Fitting a nanobody to a ChaB family protein

A protein surface that mixes greasy side chains with charges of both signs poses a chemical problem: a binder has to cover the hydrophobic parts without leaving polar groups cut off from water and unpaired. The target here, a ChaB family protein from an unclassified Massilia, presented such a surface, largely on helices. All structures were computed, and every effect on binding was a model's judgment of the interface rather than a measurement.

Target sequence: MPYRSISELPPKVRASLPQYAHETYQQVFNEAWDQYADRGEAREQSAHLLAWKTAVKRKYRKNEETGDWEPAG

Starting nanobody (VHH): QVQLVESGGGSVQPGESLRLSCQASGRDFFDYSMAWYRQAPGKQRELVARIDMLDSTKYGDSAWGRFTISRDNTRNTVYLQMTSLNVEDTAVYYCNGRLVILGPNPYVIDYWGRGTQVTVSS

Co-folded model of the target and the binder:
């Protein structure tokens, strides 16, 4: 489910990531959640994993032409 | 991929406690959603507890406040603390590791341990 504010983020995200990464996490999660609407049991886990890797490791970026998330290299 | 090895099973009397452990080998343990399932003779395998990468937990009906799942990412281990055991809890308990493969169409891969027997009898 999408997060309406940073205060709704999971406690581990808020405790483990610096404040400047919370907005990135929220944005990436919400976009991935919407994109993965038909992925069933993979939906939530995929959105969290992508948001975490983007906010912490900067490992993924959204391809604006395809709308897909790709390794950022 | 991950290999999962359960331990801590055994025979106990009703009312007693057991702690199951599942040791994972492989890379990226943090990325996995970890779970315990169980299967009693003649019954379908059922979810007991799941803990995701952010420590969020979900419990099956059979656990209802008696069992606690936890994970230790520094030891690549997931635990199931079982209390107030009764005969209905007799089953083989399986560790599960679920990994999503990211891409245009994400999907899950489930990895399973071989199981550990828990027997509750007077």
């Amino acid at each position: 489910m999408p997060y309406r504010s940073i205060s709704e983020l999971p406690p581990k995200v808020r405790a483990s990531l610096p404040q400047y990464a919370h907005e990135t996490y929220q944005q990436v999660f919400n976009e991935a959640w919407d994109q993965y609407a038909d992925r069933g049991e993979a939906r939530e886990q995929s959105a969290h994993l992508l948001a975490w890797k983007t906010a912490v490791k900067r490992k993924y970026r959204k391809n604006e032409e395809t709308g897909d998330w790709e390794p950022a290299g | 991929q991950v290999q999962l090895v359960e331990s801590g099973g055994g025979s106990v009397q009703p009312g007693e406690s057991l702690r199951l452990s599942c040791q994972a080998s492989g890379r990226d343990f943090f990325d996995y959603s970890m779970a315990w399932y169980r299967q009693a003779p003649g019954k379908q395998r059922e979810l007991v507890a799941r803990i995701d990468m952010l420590d969020s937990t979900k419990y099956g009906d059979s656990a209802w406040g008696r069992f606690t799942i936890s994970r230790d990412n520094t030891r690549n281990t997931v635990y199931l603390q079982m209390t107030s055991l009764n005969v209905e809890d007799t089953a083989v308990y399986y560790c599960n590791g679920r990994l999503v493969i990211l891409g245009p169409n994400p999907y899950v891969i489930d990895y399973w341990g071989r199981g550990t027997q828990v027997t509750v009898s007077s």

Numbering ran sequentially along each chain, without an antibody scheme. At the start, the binder's Phe30 in CDR1 and Met53 and Leu54 in CDR2 gathered around target Trp52, while Val100 and Leu102 in CDR3 lay against target Ser46 and Leu49. Binder Asp31, Asp55 and Arg98 formed salt bridges with target Lys53, Lys12 and Glu41, respectively. Each candidate was made from the current lead, initially this design, and compared with it.

The first candidate carried D31E and R98G: a worse predicted binder. Both original residues had formed salt bridges and backbone hydrogen bonds, the latter with target Gln45, and the candidate could not be placed reliably. Glutamate kept the charge at binder position 31, whereas glycine removed it at 98, but the two effects could not be separated.

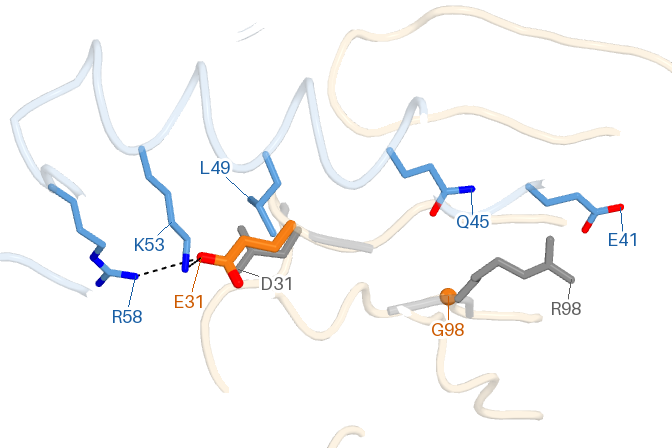
D31E and R98G are shown near target Glu41, Gln45, Leu49 and Lys53, with old side chains gray, new ones orange and target residues blue. Only one of the repeated predictions is pictured each time, with dashes for its possible hydrogen bonds; a bond that most other predictions lack is treated as absent in the text.

Introduced into the current lead, D52T produced no net change in predicted binding. Neither aspartate nor threonine at this CDR2 position touched the target consistently. Elsewhere, binder Met53 left target His48, and binder Asp110 approached the like-charged target Glu41. The swap was not kept.

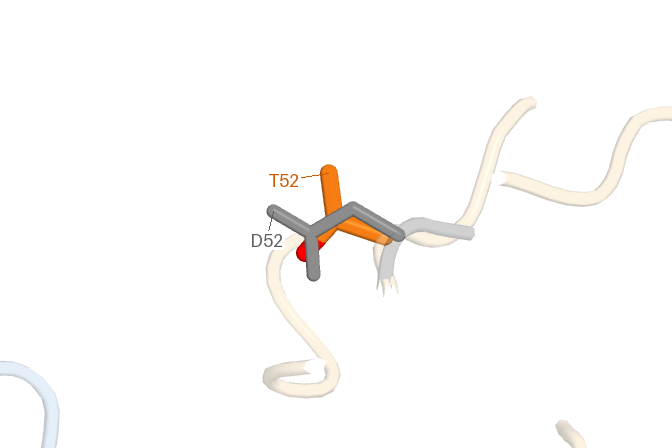
D52T is shown with no target residue close enough to draw.

Per the model, D31Y with M53F enhanced recognition of the target. Binder Tyr31 gave up the salt bridge and backbone hydrogen bond, resting instead on target Leu49 and Lys53. Binder Phe53 kept methionine's contacts with target His48, Leu49 and Trp52 and added a backbone hydrogen bond to Lys12, although binder Arg98 lost its own to Gln45. The rings may have covered this hydrophobic patch more fully. Both swaps entered the current lead.

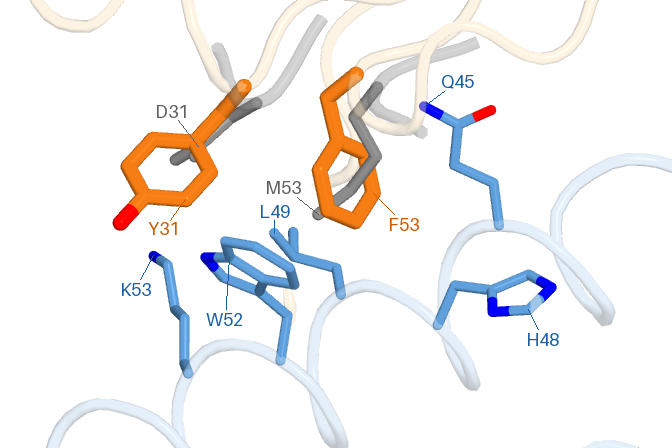
M53F and D31Y are shown with target His48, Leu49, Trp52 and Lys53.

With V100F, N105Q and V108Y in place in CDR3, predicted binding rose. Binder Phe100 stayed on target Gln45 but exchanged Ser46 and Leu49 for Ala42. The longer Gln105 settled against target Arg39, which asparagine had only grazed. Tyr108 kept valine's contact with target Ala42 and also reached Glu41, lying against it and forming a hydrogen bond. All three were carried forward and shared the credit.

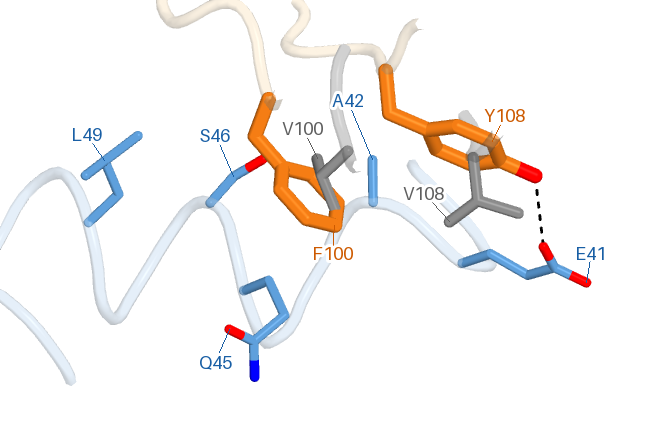
V100F and V108Y are shown with target Glu41, Ala42, Gln45 and Ser46.

P106I with Y108H was predicted to be strongly detrimental relative to the current lead. Binder Ile106 touched target Tyr36, Arg39 and Ser46, just as proline had, but His108 held none of tyrosine's contacts. Binder Arg98 also lost its salt bridge, and Gln105 came away from target Arg39.

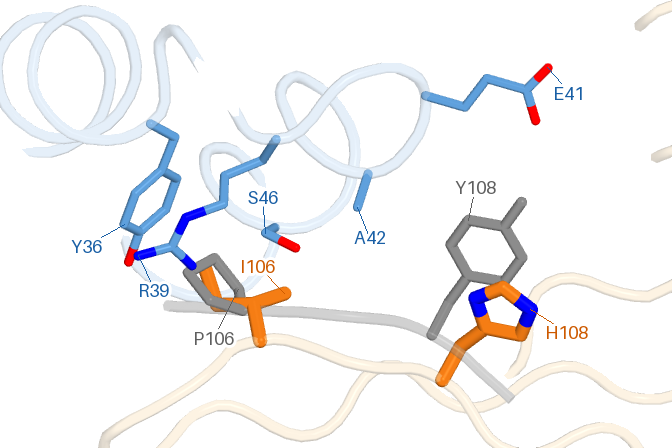
P106I and Y108H are shown with target Tyr36, Arg39, Glu41 and Ala42.

The verdict on F30W was a large predicted setback. Binder Phe30 had touched target Lys12 and Trp52, while tryptophan retained only Trp52. The bulkier ring may have fitted poorly between them, though that modest change hardly explained the size of the loss.

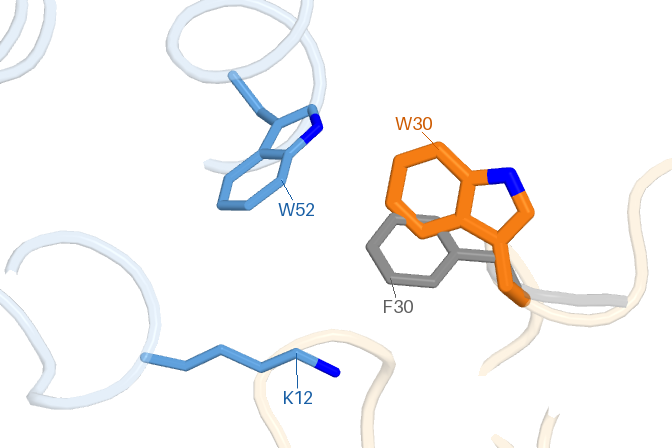
F30W is shown with target Lys12 and Trp52.

Next came Y108H alone: a far worse binder in the model. The hydrogen bond to target Glu41 and the packing against Glu41 and Ala42 disappeared, and the nanobody shifted on the target. Histidine probably lacked the reach of tyrosine's hydroxyl. This swap could therefore account for the earlier loss alongside P106I, leaving isoleucine's own effect unknown.

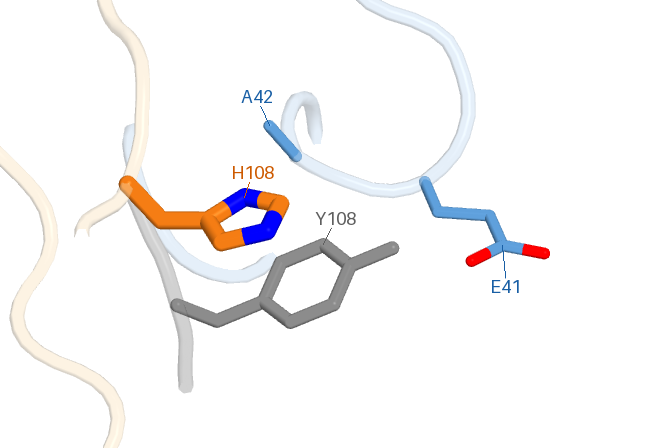
Y108H is shown with target Glu41 and Ala42.

Introduced into the current lead, F100L produced a large loss in computed binding. Binder Leu100 left target Ala42 and lay on Gln45, Ser46 and Leu49, as valine once had. Binder Pro104 gained a backbone hydrogen bond to target Arg39, but Arg98 lost its salt bridge, Phe53 its hydrogen bond and Gln105 its packing. The ring may have helped to position its neighbours.

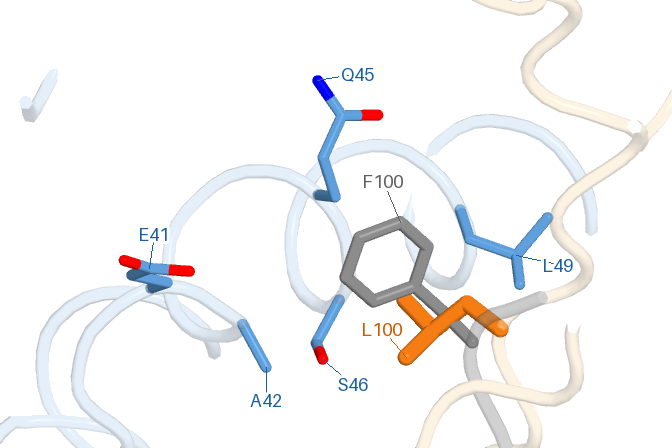
F100L is shown with target Ala42, Gln45, Ser46 and Leu49.

Per the model, F100T severely impaired recognition. The small, polar threonine touched only target Ser46. Binder Arg98 again parted from target Glu41, and Tyr108 moved its hydrogen bond to that residue's backbone. Two chemically different replacements had disrupted the same salt bridge, supporting an organizing role for Phe100.

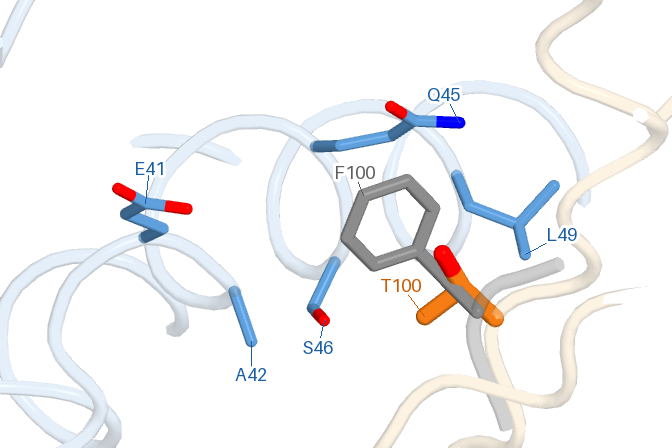
F100T is shown with target Glu41, Ala42, Gln45 and Ser46.

With F53L in place, predicted binding fell sharply. Binder Phe53 had nestled against target His48, Leu49 and Trp52, whereas leucine merely brushed Lys12 and Gln45 and lacked the backbone hydrogen bond. Hydrophobicity alone was apparently insufficient: a short, branched side chain missed a surface that both methionine and phenylalanine had reached.

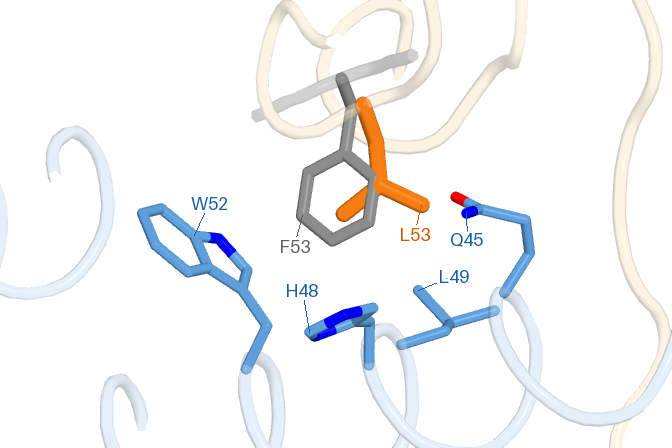
F53L is shown with target Gln45, His48, Leu49 and Trp52.

D52E, F53V and Y107F together were expected to be highly detrimental. No reliable arrangement of the complex emerged. In the current lead, binder Asp52 had come to hydrogen-bond with target Gln45, while Tyr107 only skimmed target Ala42. Losing the Phe53 ring was a plausible cause, given the leucine result, but was not isolated here.

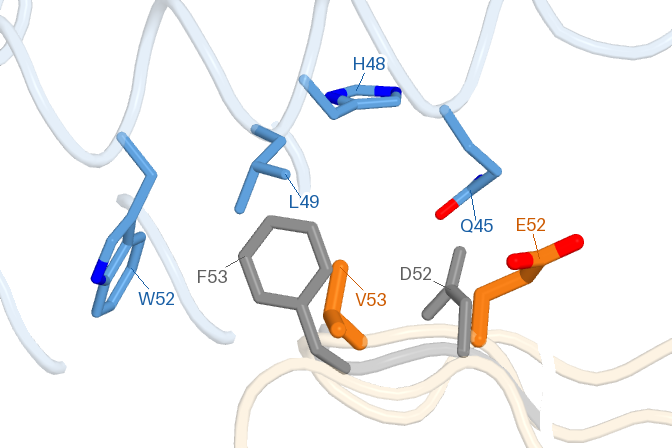
F53V and D52E are laid onto the earlier design's pose beside target Gln45, His48, Leu49 and Trp52.

Y31R with D55F amounted to a major computed setback, and the model could not settle on a binding position. Arginine would have put a positive charge where binder Tyr31 had lain against target Lys53, and phenylalanine could not replace the salt bridge from binder Asp55 to target Lys12. Either might have been costly.

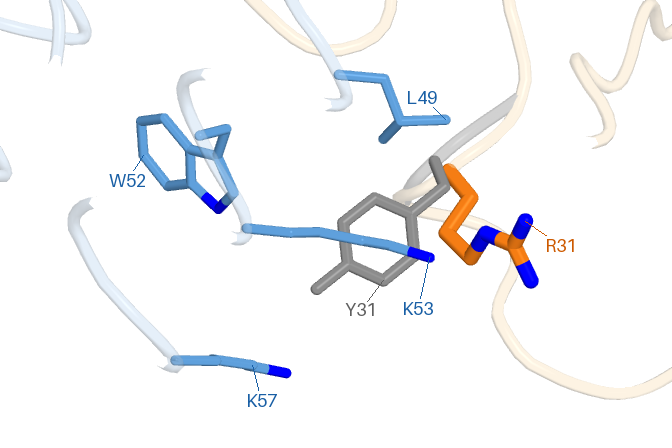
Y31R is laid onto the earlier design's pose beside target Leu49, Trp52, Lys53 and Lys57.

Another candidate combined F30L, F53D and Y108S: a much worse predicted binder. It removed the rings that had met target Trp52, along with the tyrosine that had held target Glu41, and its placement was uncertain. Aspartate was also a doubtful match for a hydrophobic patch, since burying an unpaired charge costs energy.

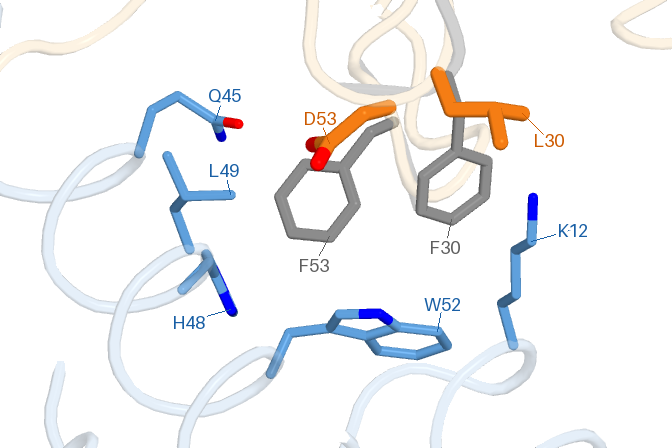
F53D and F30L are laid onto the earlier design's pose beside target Lys12, His48, Leu49 and Trp52.

Introduced together, D52S, D55G and F100L produced a steep loss in modelled binding. The replaced binder residues had engaged target Gln45, Lys12 and Ala42, and no dependable new contacts could be read. F100L had already fared badly alone, so the result said little about the other two swaps.

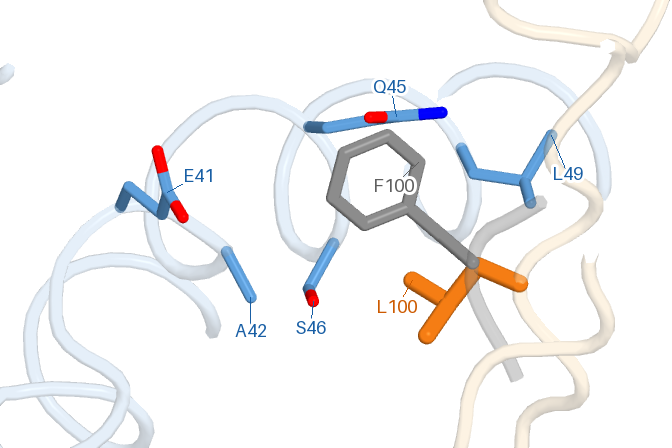
F100L is shown with target Glu41, Ala42, Gln45 and Leu49.

Per the model, F30P with P106W greatly impaired recognition. There was no trustworthy complex to inspect. Proline removed the binder's aromatic contact with target Lys12 and Trp52, while tryptophan added bulk where Pro106 had fitted against target Tyr36, Arg39 and Ser46. Because proline restricts the backbone, either loop might also have changed shape.

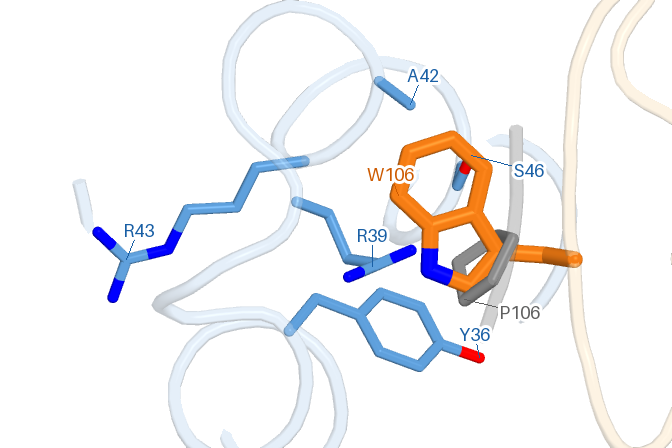
P106W is laid onto the earlier design's pose beside target Tyr36, Arg39 and Ser46.

With D52T, F100V and Q105N in place, computed binding dropped steeply. Binder Thr52 did not maintain aspartate's contact with target Gln45. The other two swaps restored starting residues: Val100 traded target Ala42 for Ser46 and Leu49, and Asn105 scarcely reached target Arg39. The loss resembled those seen with other replacements of Phe100, though any of the three could have contributed.

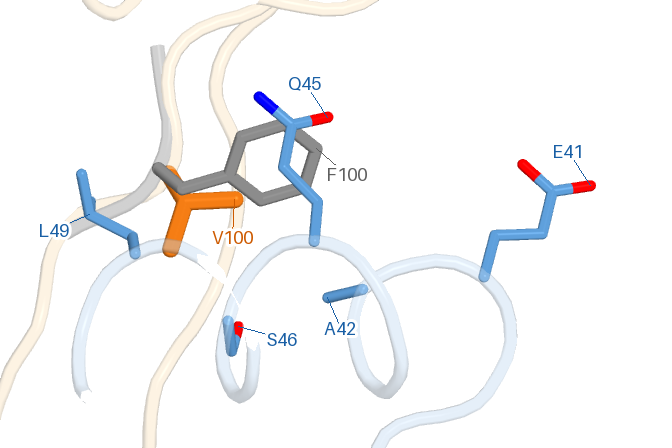
F100V is shown with target Ala42, Gln45, Ser46 and Leu49.

L54P was predicted to be very harmful to binding. Binder Pro54 kept leucine's contacts with target Pro10, Val13 and His48 but lost Trp52. Its CDR2 neighbours suffered too, as the hydrogen bonds of Asp52 and Phe53 and the salt bridge of Asp55 all vanished. Proline, rigid and lacking an amide hydrogen, had probably distorted the loop.

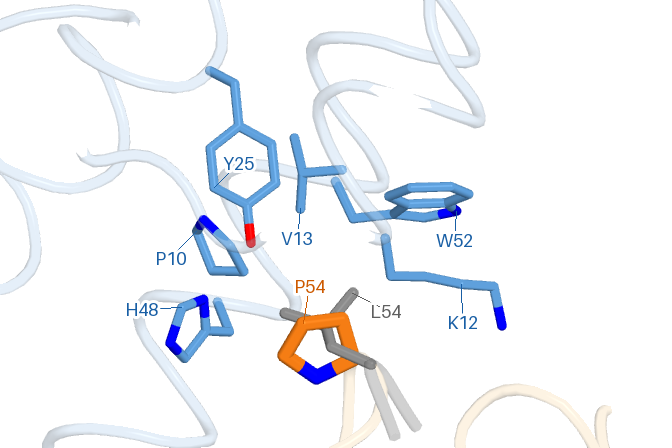
L54P is shown with target Pro10, Lys12, Val13, His48 and Trp52.

The verdict on D52T alone was a predicted improvement, and it joined the current lead. Binder Thr52 still lay against target Gln45 but lacked aspartate's hydrogen bond, so the contacts did not explain the gain. The same swap had been neutral in the starting design, where this position made no lasting contact, suggesting that its value depended on the surrounding residues.

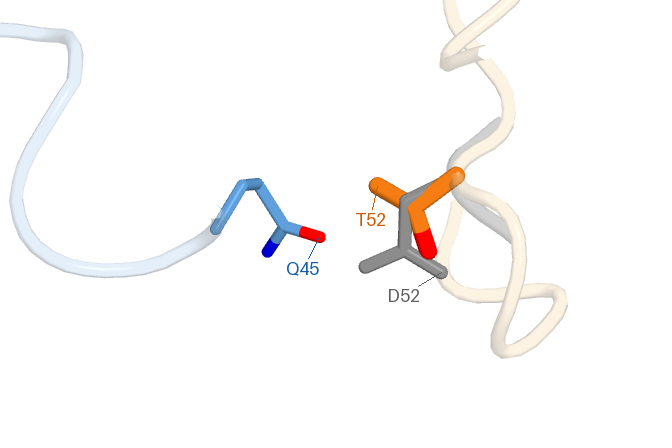
D52T is shown with target Gln45.

Then came Y108R: a worse binder by prediction. Binder Arg108 formed a salt bridge with target Glu41, but Arg98 lost its own, and tyrosine's packing on target Glu41 and Ala42 was gone. Added contact between binder Asp55 and target Lys12 did not make up the difference. The two arginines appeared to compete for one carboxylate.

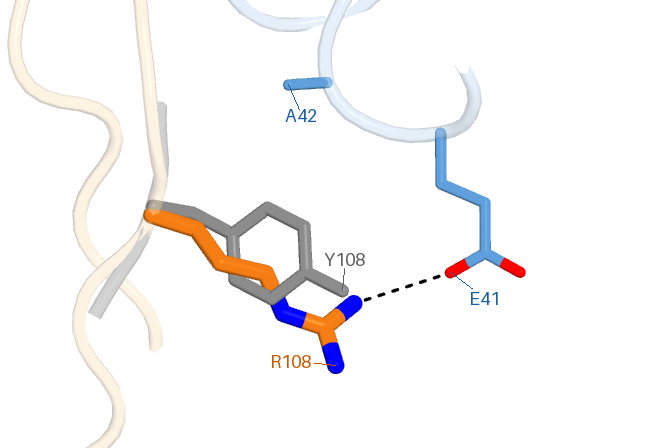
Y108R is shown with target Glu41 and Ala42.

The best design overall carried D31Y, D52T, M53F, V100F, N105Q and V108Y. Its interface was modelled with confidence, and it was predicted to bind far better than the start.

Final nanobody: QVQLVESGGGSVQPGESLRLSCQASGRDFFYYSMAWYRQAPGKQRELVARITFLDSTKYGDSAWGRFTISRDNTRNTVYLQMTSLNVEDTAVYYCNGRLFILGPQPYYIDYWGRGTQVTVSS

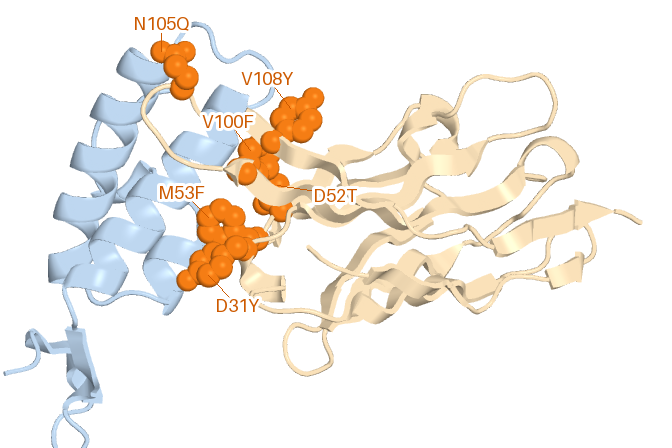
The final complex is shown with the target pale blue, the binder pale orange and side chains that differ from the start as orange spheres.

The predictions favored a binder that covered target His48, Leu49 and Trp52 with aromatic and hydrophobic side chains: Phe30, Tyr31, Phe53 and Leu54. Beside them, they preferred an uncharged Thr52 against target Gln45, with Asp55 paired to target Lys12. In CDR3 they favored a phenyl ring at 100 over target Ala42 and Gln45, and tyrosine at 108 sharing target Glu41 with Arg98. Binder Leu102, Gln105 and Pro106 completed the surface, although none was changed alone.

The changes to avoid were smaller side chains in place of binder Phe53, Phe100 or Tyr108, tryptophan at 30, proline at 54, and a second arginine directed at target Glu41. Removing the salt bridges of Asp55 or Arg98 also accompanied predicted losses, but only in combination with other swaps.